Minibinder variants against a bacterial polyketide cyclase

Target, a bacterial polyketide cyclase: MLVNVTTSSVINASVEQVWAKIRDFNGLPNWYPSVIDSHIENGEPSDKIGCIRSFNREDGLSLREQLLGLDDQKYVCTYFLLEPNKPMEDYICTIRLLPITDGDRTYIEWLANFKCLPEEETELRQNLEQVFQVGFDALSKIFSR

Starting minibinder, 91 residues: SDDEDEARRARRRRRFKRAYEVMRRAMAEYAESGDPDLSHLEDDLEALDDAYEAAVADPDSEEAKQVFYETLKRGFERYAEPLGIKDSYAP

Backbone model:
Amino acid sequence: MLVNVTTSSVINASVEQVWAKIRDFNGLPNWYPSVIDSHIENGEPSDKIGCIRSFNREDGLSLREQLLGLDDQKYVCTYFLLEPNKPMEDYICTIRLLPITDGDRTYIEWLANFKCLPEEETELRQNLEQVFQVGFDALSKIFSR
Amino acid sequence: SDDEDEARRARRRRRFKRAYEVMRRAMAEYAESGDPDLSHLEDDLEALDDAYEAAVADPDSEEAKQVFYETLKRGFERYAEPLGIKDSYAP
């Protein structure tokens, strides 16, 4: 079955500040708490479409994600999970920012589209919502004033 | 800059330490579980401690980091998975 998981939040910082933090595809360790470090495979630029980030998690898991799109004008980053460790296929994530003029804040949306068996949807959905919320909370903490 | 490089290294050390402590706890809990296989535990603890010390001594060493990550992966498979701990989700 096709599944969409969409989460959103508001970060108390300008869209340019939040985008500067997250647009570096190799910068995941700088803001996402459970990522130890990251590198771009073959030494490619981290903003090259098709580059692959290989990153390590605190539980020893290594993951590989491929950059599909980076739009600095619309604040959109799209990437694909290579070799998923969960029972899912065709996993594509998108992060999108919009400016909120009231208070110079940022709307952030993090979504995933993937295929899975119907019996796996509930657990996958709940865990992905948590994973994305952890990211939002970490960004909010970074930009707390 | 030198300040940015030191900040990066300090951040890596903190994350290595957190991963190390989580794994040491999992190994201790596994050893006290109902039916543990302890045949590798002493050697795996020594390897984890040595790999952690090497990684924090030079956080920019790719070789030390690779050994540490391999040690964490082995520890997860042998000691965390049998406790029912599931691996992480990709962000």

The target site comprised the stretch from L28 to D37, a strand and loop region from R53 to E65, residues between Y79 and Y91, W110, and a helix face from E123 to V131. The starting binder could not be placed on the target with confidence. All structures and binding effects described here were computed, not measured.

Each variant was compared with the parent sequence, meaning the best design up to that point. Mutations always refer to the binder.

1. Y89F was predicted to weaken binding. It removed a hydroxyl from the binder's C-terminal loop while keeping the aromatic ring. Neither version had a reliable placement, so contacts could not explain the loss, and the starting design remained the parent sequence.

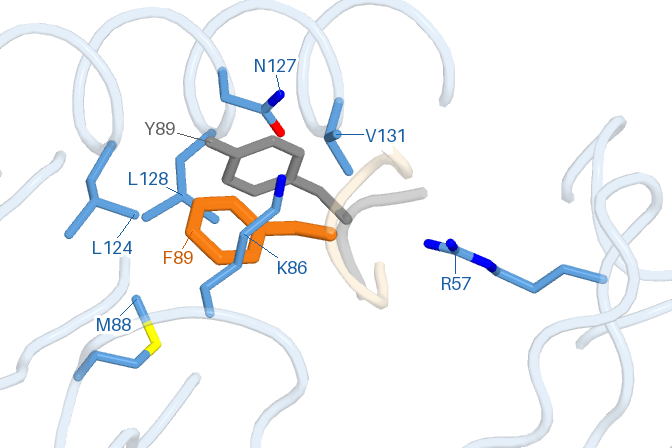
Y89F near target K86, M88 and L124, with the old side chain gray, the new one orange and target residues blue. Here and below, any dashes link polar atoms that lie close in one sampled model; the text goes by what most predictions agree on, which may be fewer bonds.

2. A90Y came out behind in the prediction. A large aromatic side chain replaced a methyl group in the same loop, but the binding mode stayed unresolved and gave no clue to the cause. Alanine was kept.

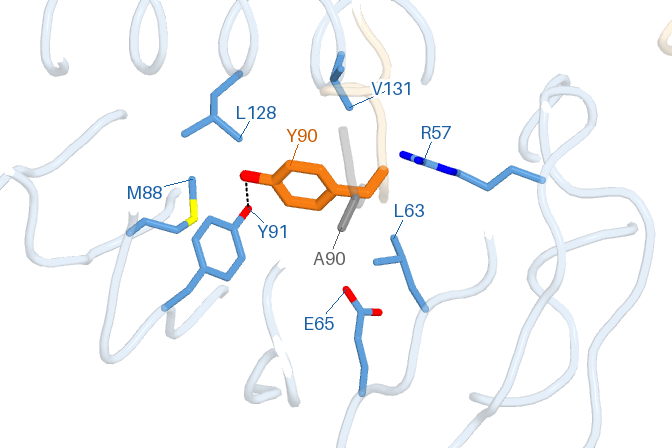
A90Y with target R57, L63, M88 and Y91.

3. L72E+D87E underperformed in silico. The pair put a negative charge on helix 3 and lengthened an acidic side chain in the terminal loop. With no dependable complex before or after, neither mutation could be singled out, and both were dropped.

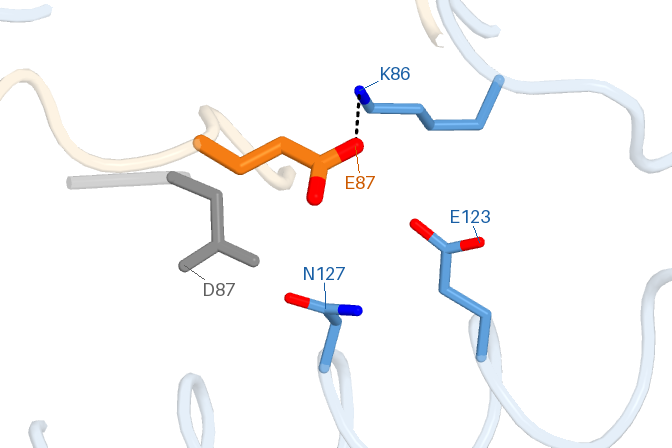
D87E near target K86, E123 and N127, with the old binder laid onto the new pose.

4. For L72M+A90E, the predicted effect was negative. Position 72 stayed hydrophobic but became more flexible, while the loop gained a carboxylate. The binder's position was still uncertain, and the parent sequence was unchanged.

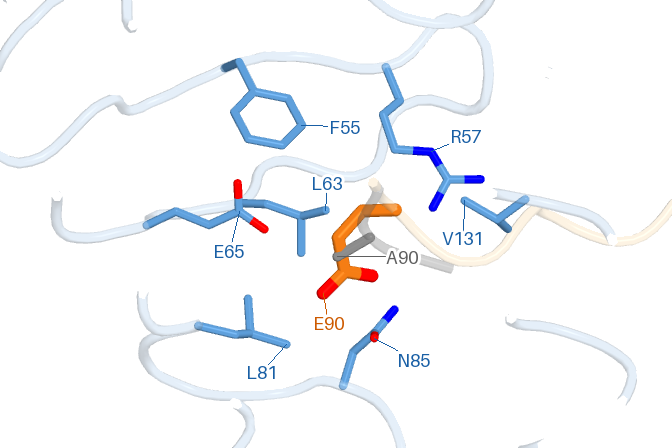
A90E with target F55, R57, E65 and L81.

5. R12L+D87R was predicted to strengthen binding greatly, and the binder now took up a well-defined position. On helix 1, L12 packed against target I36. In the loop, R87 formed a salt bridge with target D59, hydrogen-bonded to its backbone, and lay against both D59 and L61. Leucine plausibly suited a hydrophobic neighbor better than arginine had, while the charge reversal at 87 may have turned repulsion into attraction. Their shares of the gain were not separated, and both entered the parent sequence.

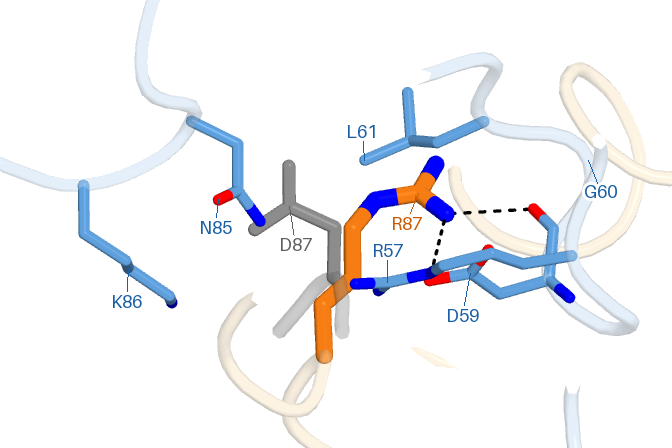
D87R with target R57, D59, G60 and L61.

6. R18E+L72E fell far behind in the prediction and was discarded. Binder R18 had formed a salt bridge with target E58 and a hydrogen bond to the P33 backbone, whereas L72 had only grazed target I36 and the R57 to G60 segment. The variant no longer docked convincingly. Two new carboxylates near target E58 and D59 probably introduced repulsion on top of the lost salt bridge.

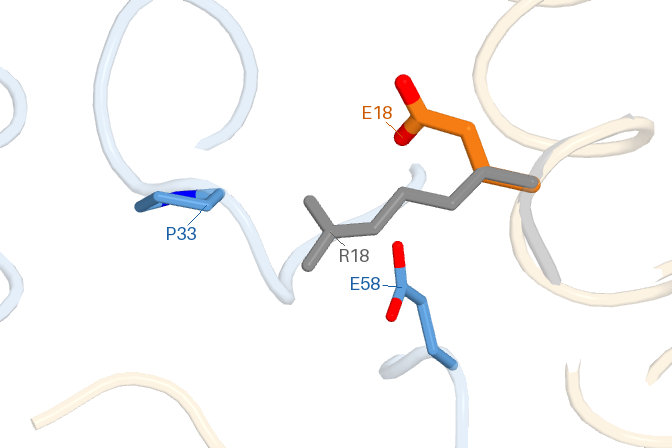
R18E near target P33 and E58, with the variant laid onto the earlier design's pose.

7. R15W+Y69L had a strongly negative predicted effect. On helix 1, R15 had hydrogen-bonded to the backbone of target P29, Y32 and P33. On helix 3, Y69 had rested against target I36, D37 and N56 and hydrogen-bonded to D37. The variant lost its defined placement and was set aside. A rigid indole may have fitted poorly against the target backbone, and leucine lacked tyrosine's hydroxyl, so either change could have contributed.

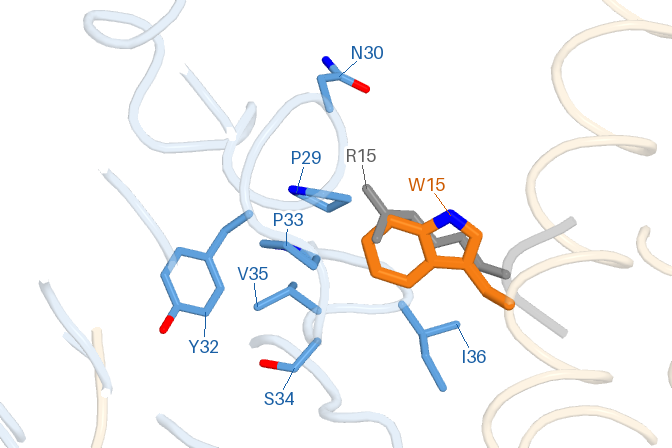
R15W with target P29, Y32, P33 and I36.

8. R18H+R87N was predicted to weaken binding. Binder H18 still touched and hydrogen-bonded to target E58, while N87 hydrogen-bonded to target D59 and, through its backbone, to target K86. Both salt bridges were gone, however, along with the packing against target L61. Neutral hydrogen bonds seemed an incomplete substitute for positive charge at this acidic loop, and both arginines stayed.

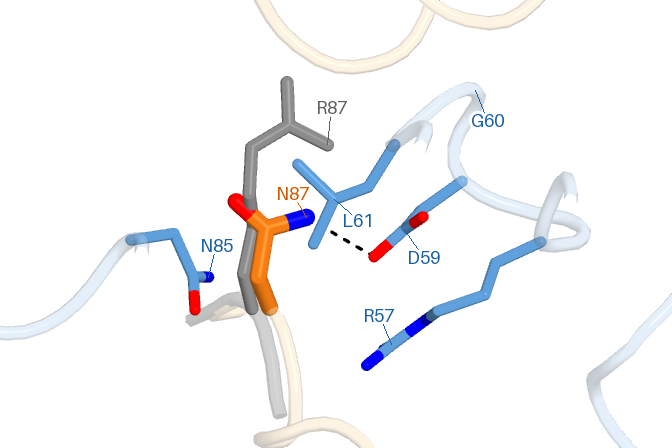
R87N with target R57, D59, L61 and N85.

9. R11Q+Y89R came out ahead in the prediction and became the parent sequence. Binder R11 had hydrogen-bonded to target N30, which Q11 only brushed. Binder Y89 had packed against target K86, L124, N127 and L128. R89 kept the helix contacts, reached target M88, hydrogen-bonded to the backbone of target K86, and bonded to N127 through its own backbone. Arginine's long stem and polar tip may have suited this mixed surface, though its effect was not isolated. Binder R15 also exchanged its contacts with target P33 for packing on P29 and a hydrogen bond to the I36 backbone.

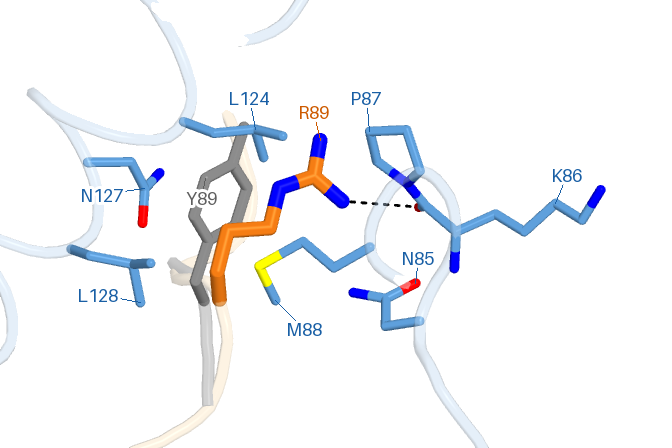
Y89R with target K86, M88, L124, N127 and L128.

10. R15K+P91Q underperformed by a wide margin in silico and was not kept. Binder K15 still bonded to the target backbone, at P29 and V35 instead of P29 and I36. Binder P91 had nestled against target Y32, F55 and W110, but Q91 found no lasting contact. The binder shifted, its K86 lost a salt bridge to target E123, and its R87 lost packing and a hydrogen bond at target D59. Removing a compact nonpolar ring from an aromatic cluster was a plausible cause, although lysine could have shared the blame.

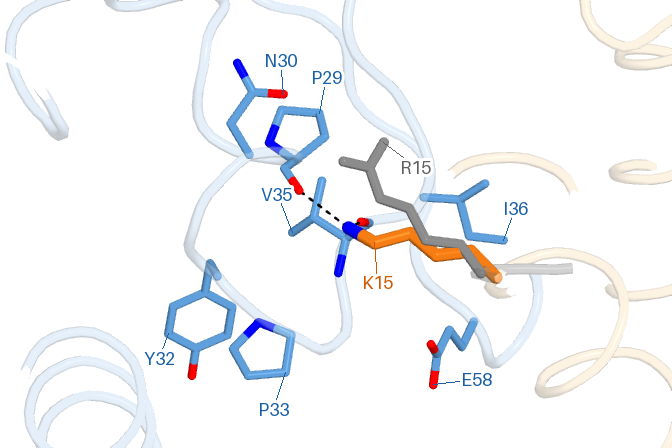
R15K with target P29, V35 and I36.

11. R18E+F76Q was predicted to weaken binding sharply. Binder R18 had paired with target E58 and contacted P33, while F76 on helix 3 had leaned against target D59. No trustworthy complex remained, and the parent sequence stood. Both variants containing R18E had this result, consistent with repulsion from E58, but each also carried a second mutation.

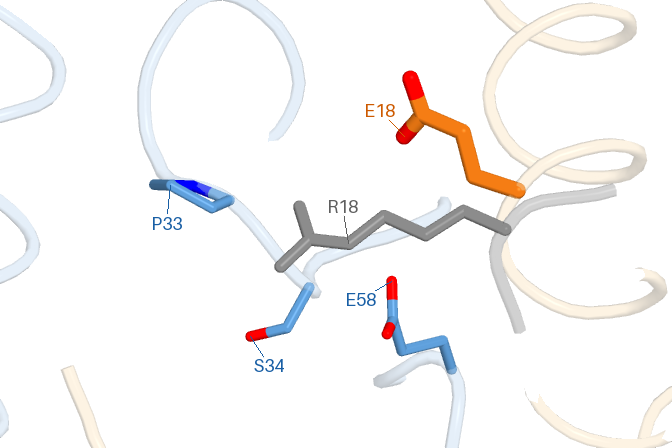
R18E with target P33, S34 and E58.

12. R87A came out far behind in the prediction. Arginine had supplied a salt bridge and hydrogen bond to target D59 and packing against D59 and L61, whereas alanine scarcely reached that loop. Elsewhere, binder R18 lost its packing on target P33, and R89 lost its bond to the backbone of target K86. This single mutation showed how much the prediction depended on R87, which may also have steadied its neighbors. Arginine was retained.

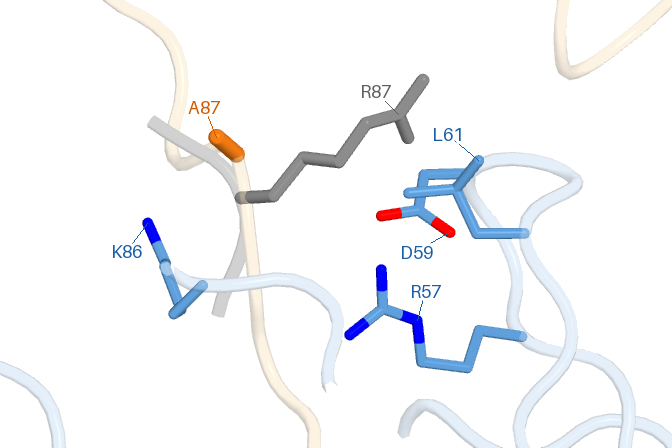
R87A with target R57, D59, L61 and K86.

13. R15N far outperformed the parent sequence in silico and was carried forward. Asparagine hydrogen-bonded to the backbone of target P29 and I36, as arginine had, and kept the packing on I36 while giving up that on P29. New packing appeared along helix 1: binder Q11 met target N30, L12 met target D37, and A19 met target I36. The shorter side chain probably let the helix settle closer while satisfying the same backbone partners.

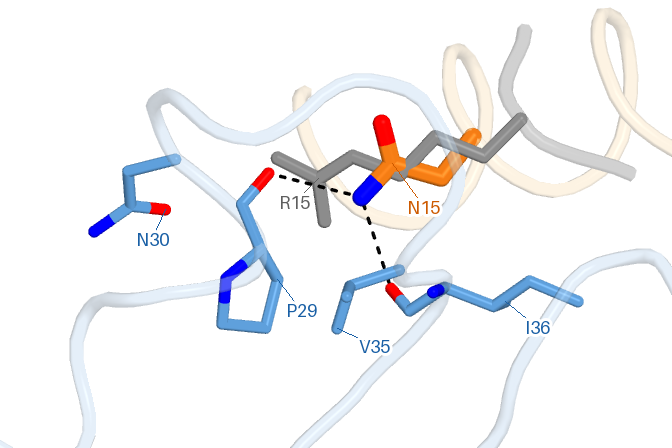
R15N with target P29, N30, V35 and I36.

14. For L12N+N15Y, the predicted effect was strongly negative. Binder L12 had packed against target D37, and N15 had bridged the backbone of target P29 and I36. The variant could not be placed reliably and was dropped. As with tryptophan, a bulky ring at 15 may have held the helix away, but the loss of leucine at 12 could also have mattered.

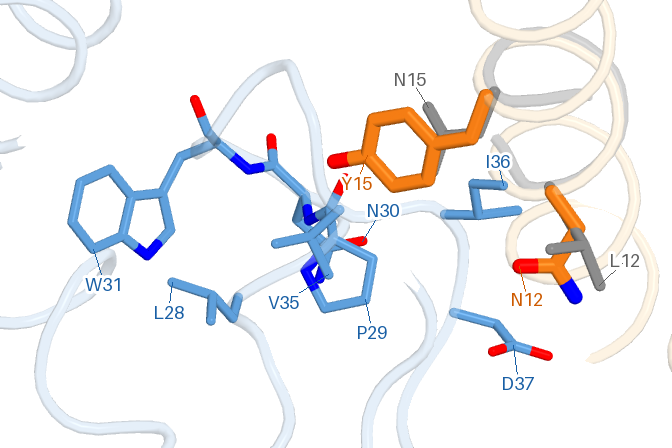
L12N+N15Y near target P29, N30, I36 and D37, with the variant laid onto the earlier design's pose.

15. Y69L+R89F left predicted binding about unchanged, and the parent sequence was kept. Binder L69 still touched target N56 but lost tyrosine's contacts with I36 and D37. F89 gave up arginine's hydrogen bond to target K86, packed against target K86, M88, Y91, L124, L128 and V131, and made backbone hydrogen bonds to R57 and N127. Binder Q11, N15 and K65 gained contacts, while A90 lost its backbone bond to target Y91. Gains and losses may have cancelled. The tolerance of Y69L here pointed toward R15W as the larger problem in variant 7, although the backgrounds differed.

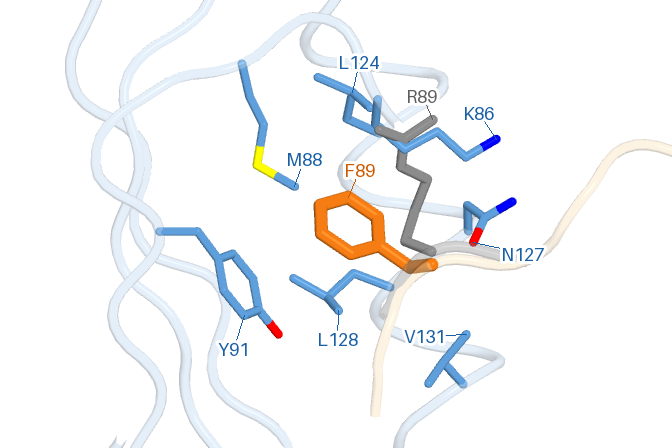
R89F with target M88, Y91, L124, L128 and V131.

16. K86N+A90K was predicted to weaken binding greatly and was not adopted. Binder K86 had formed a salt bridge with target E123, and N86 made no persistent contact. Binder A90 had packed against target L81 and made a backbone hydrogen bond to target Y91, whereas K90 only skimmed target V131. Between them, binder R89 lost its bond to target K86 and its packing on M88 and L124. The missing charge pair, the longer side chain at 90, or both apparently unseated the terminal loop.

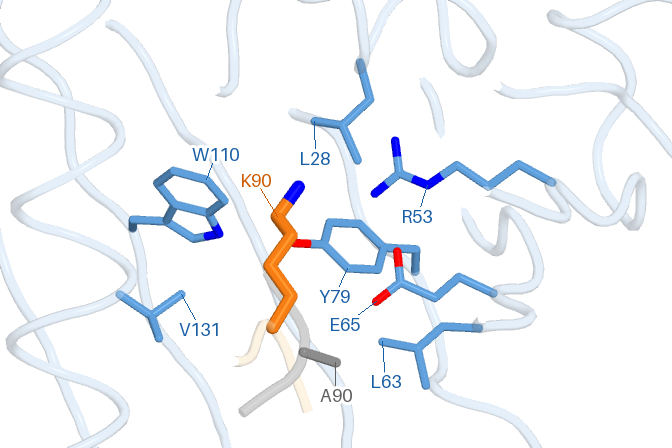
A90K with target L63, E65, Y79, W110 and V131.

17. Y69E+S88R trailed far behind in the prediction and was rejected. Binder Y69 had packed against target I36, D37 and N56 and hydrogen-bonded to D37, while the S88 backbone had bonded to target R57. The variant had no well-supported binding mode. Each mutation plausibly brought like charges together, glutamate near D37 and arginine near R57, but their effects could not be separated.

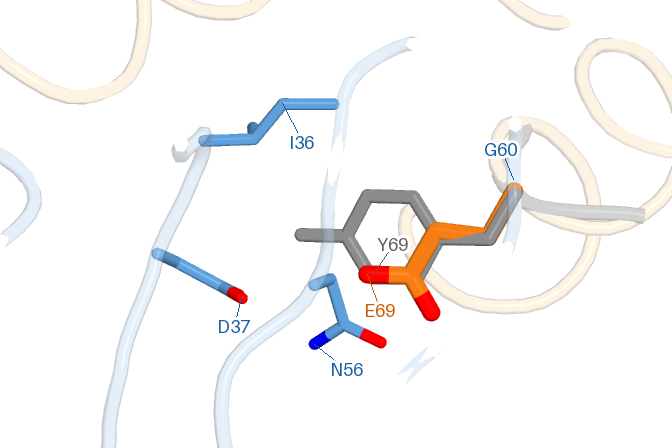
Y69E near target I36, D37, N56 and G60, with the variant laid onto the earlier design's pose.

The best design overall was variant 13, which carried R11Q+R12L+R15N+D87R+Y89R and came out far ahead of the start in the prediction, with a confidently modelled interface.

Final sequence: SDDEDEARRAQLRRNFKRAYEVMRRAMAEYAESGDPDLSHLEDDLEALDDAYEAAVADPDSEEAKQVFYETLKRGFERYAEPLGIKRSRAP

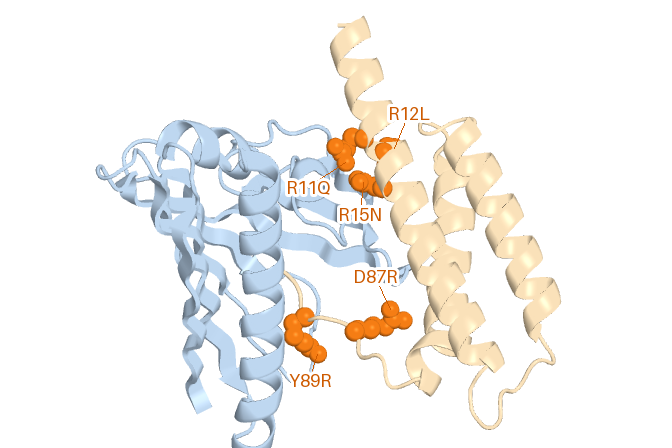
The whole final complex, with the target pale blue, the binder pale orange and the side chains that differ from the start as orange spheres.

The predictions favored positive charge facing the target's acidic loop, with binder R87 at target D59 and binder R18 at target E58. They also favored a short polar side chain at binder position 15, where asparagine bonded to the backbone of target P29 and I36. Positions 87 and 15 had the firmest support, since each was tested alone. Around them, binder L12, F16, A19 and Y69 covered the target's I36 and D37 patch, K65 paired with target D37, and L72, K73 and F76 lined the target segment from E58 to L61.

In the binder's terminal loop, the favored arrangement had lysine at 86 for target E123, a small residue at 90 beside target L81, and proline at 91 against target Y32, F55 and W110. Position 89 appeared to need enough side chain to pack on target M88, L124 and L128, as arginine did and phenylalanine did alongside Y69L. Backbone hydrogen bonds from binder positions 88 to 91 further secured the loop.

The predictions disfavored shortening R87. On the less direct evidence of paired mutations, they also disfavored acidic residues at binder positions 18, 69 and 72, bulky aromatics at 15, arginine at 88, long charged side chains at 90, and glutamine in place of the terminal proline.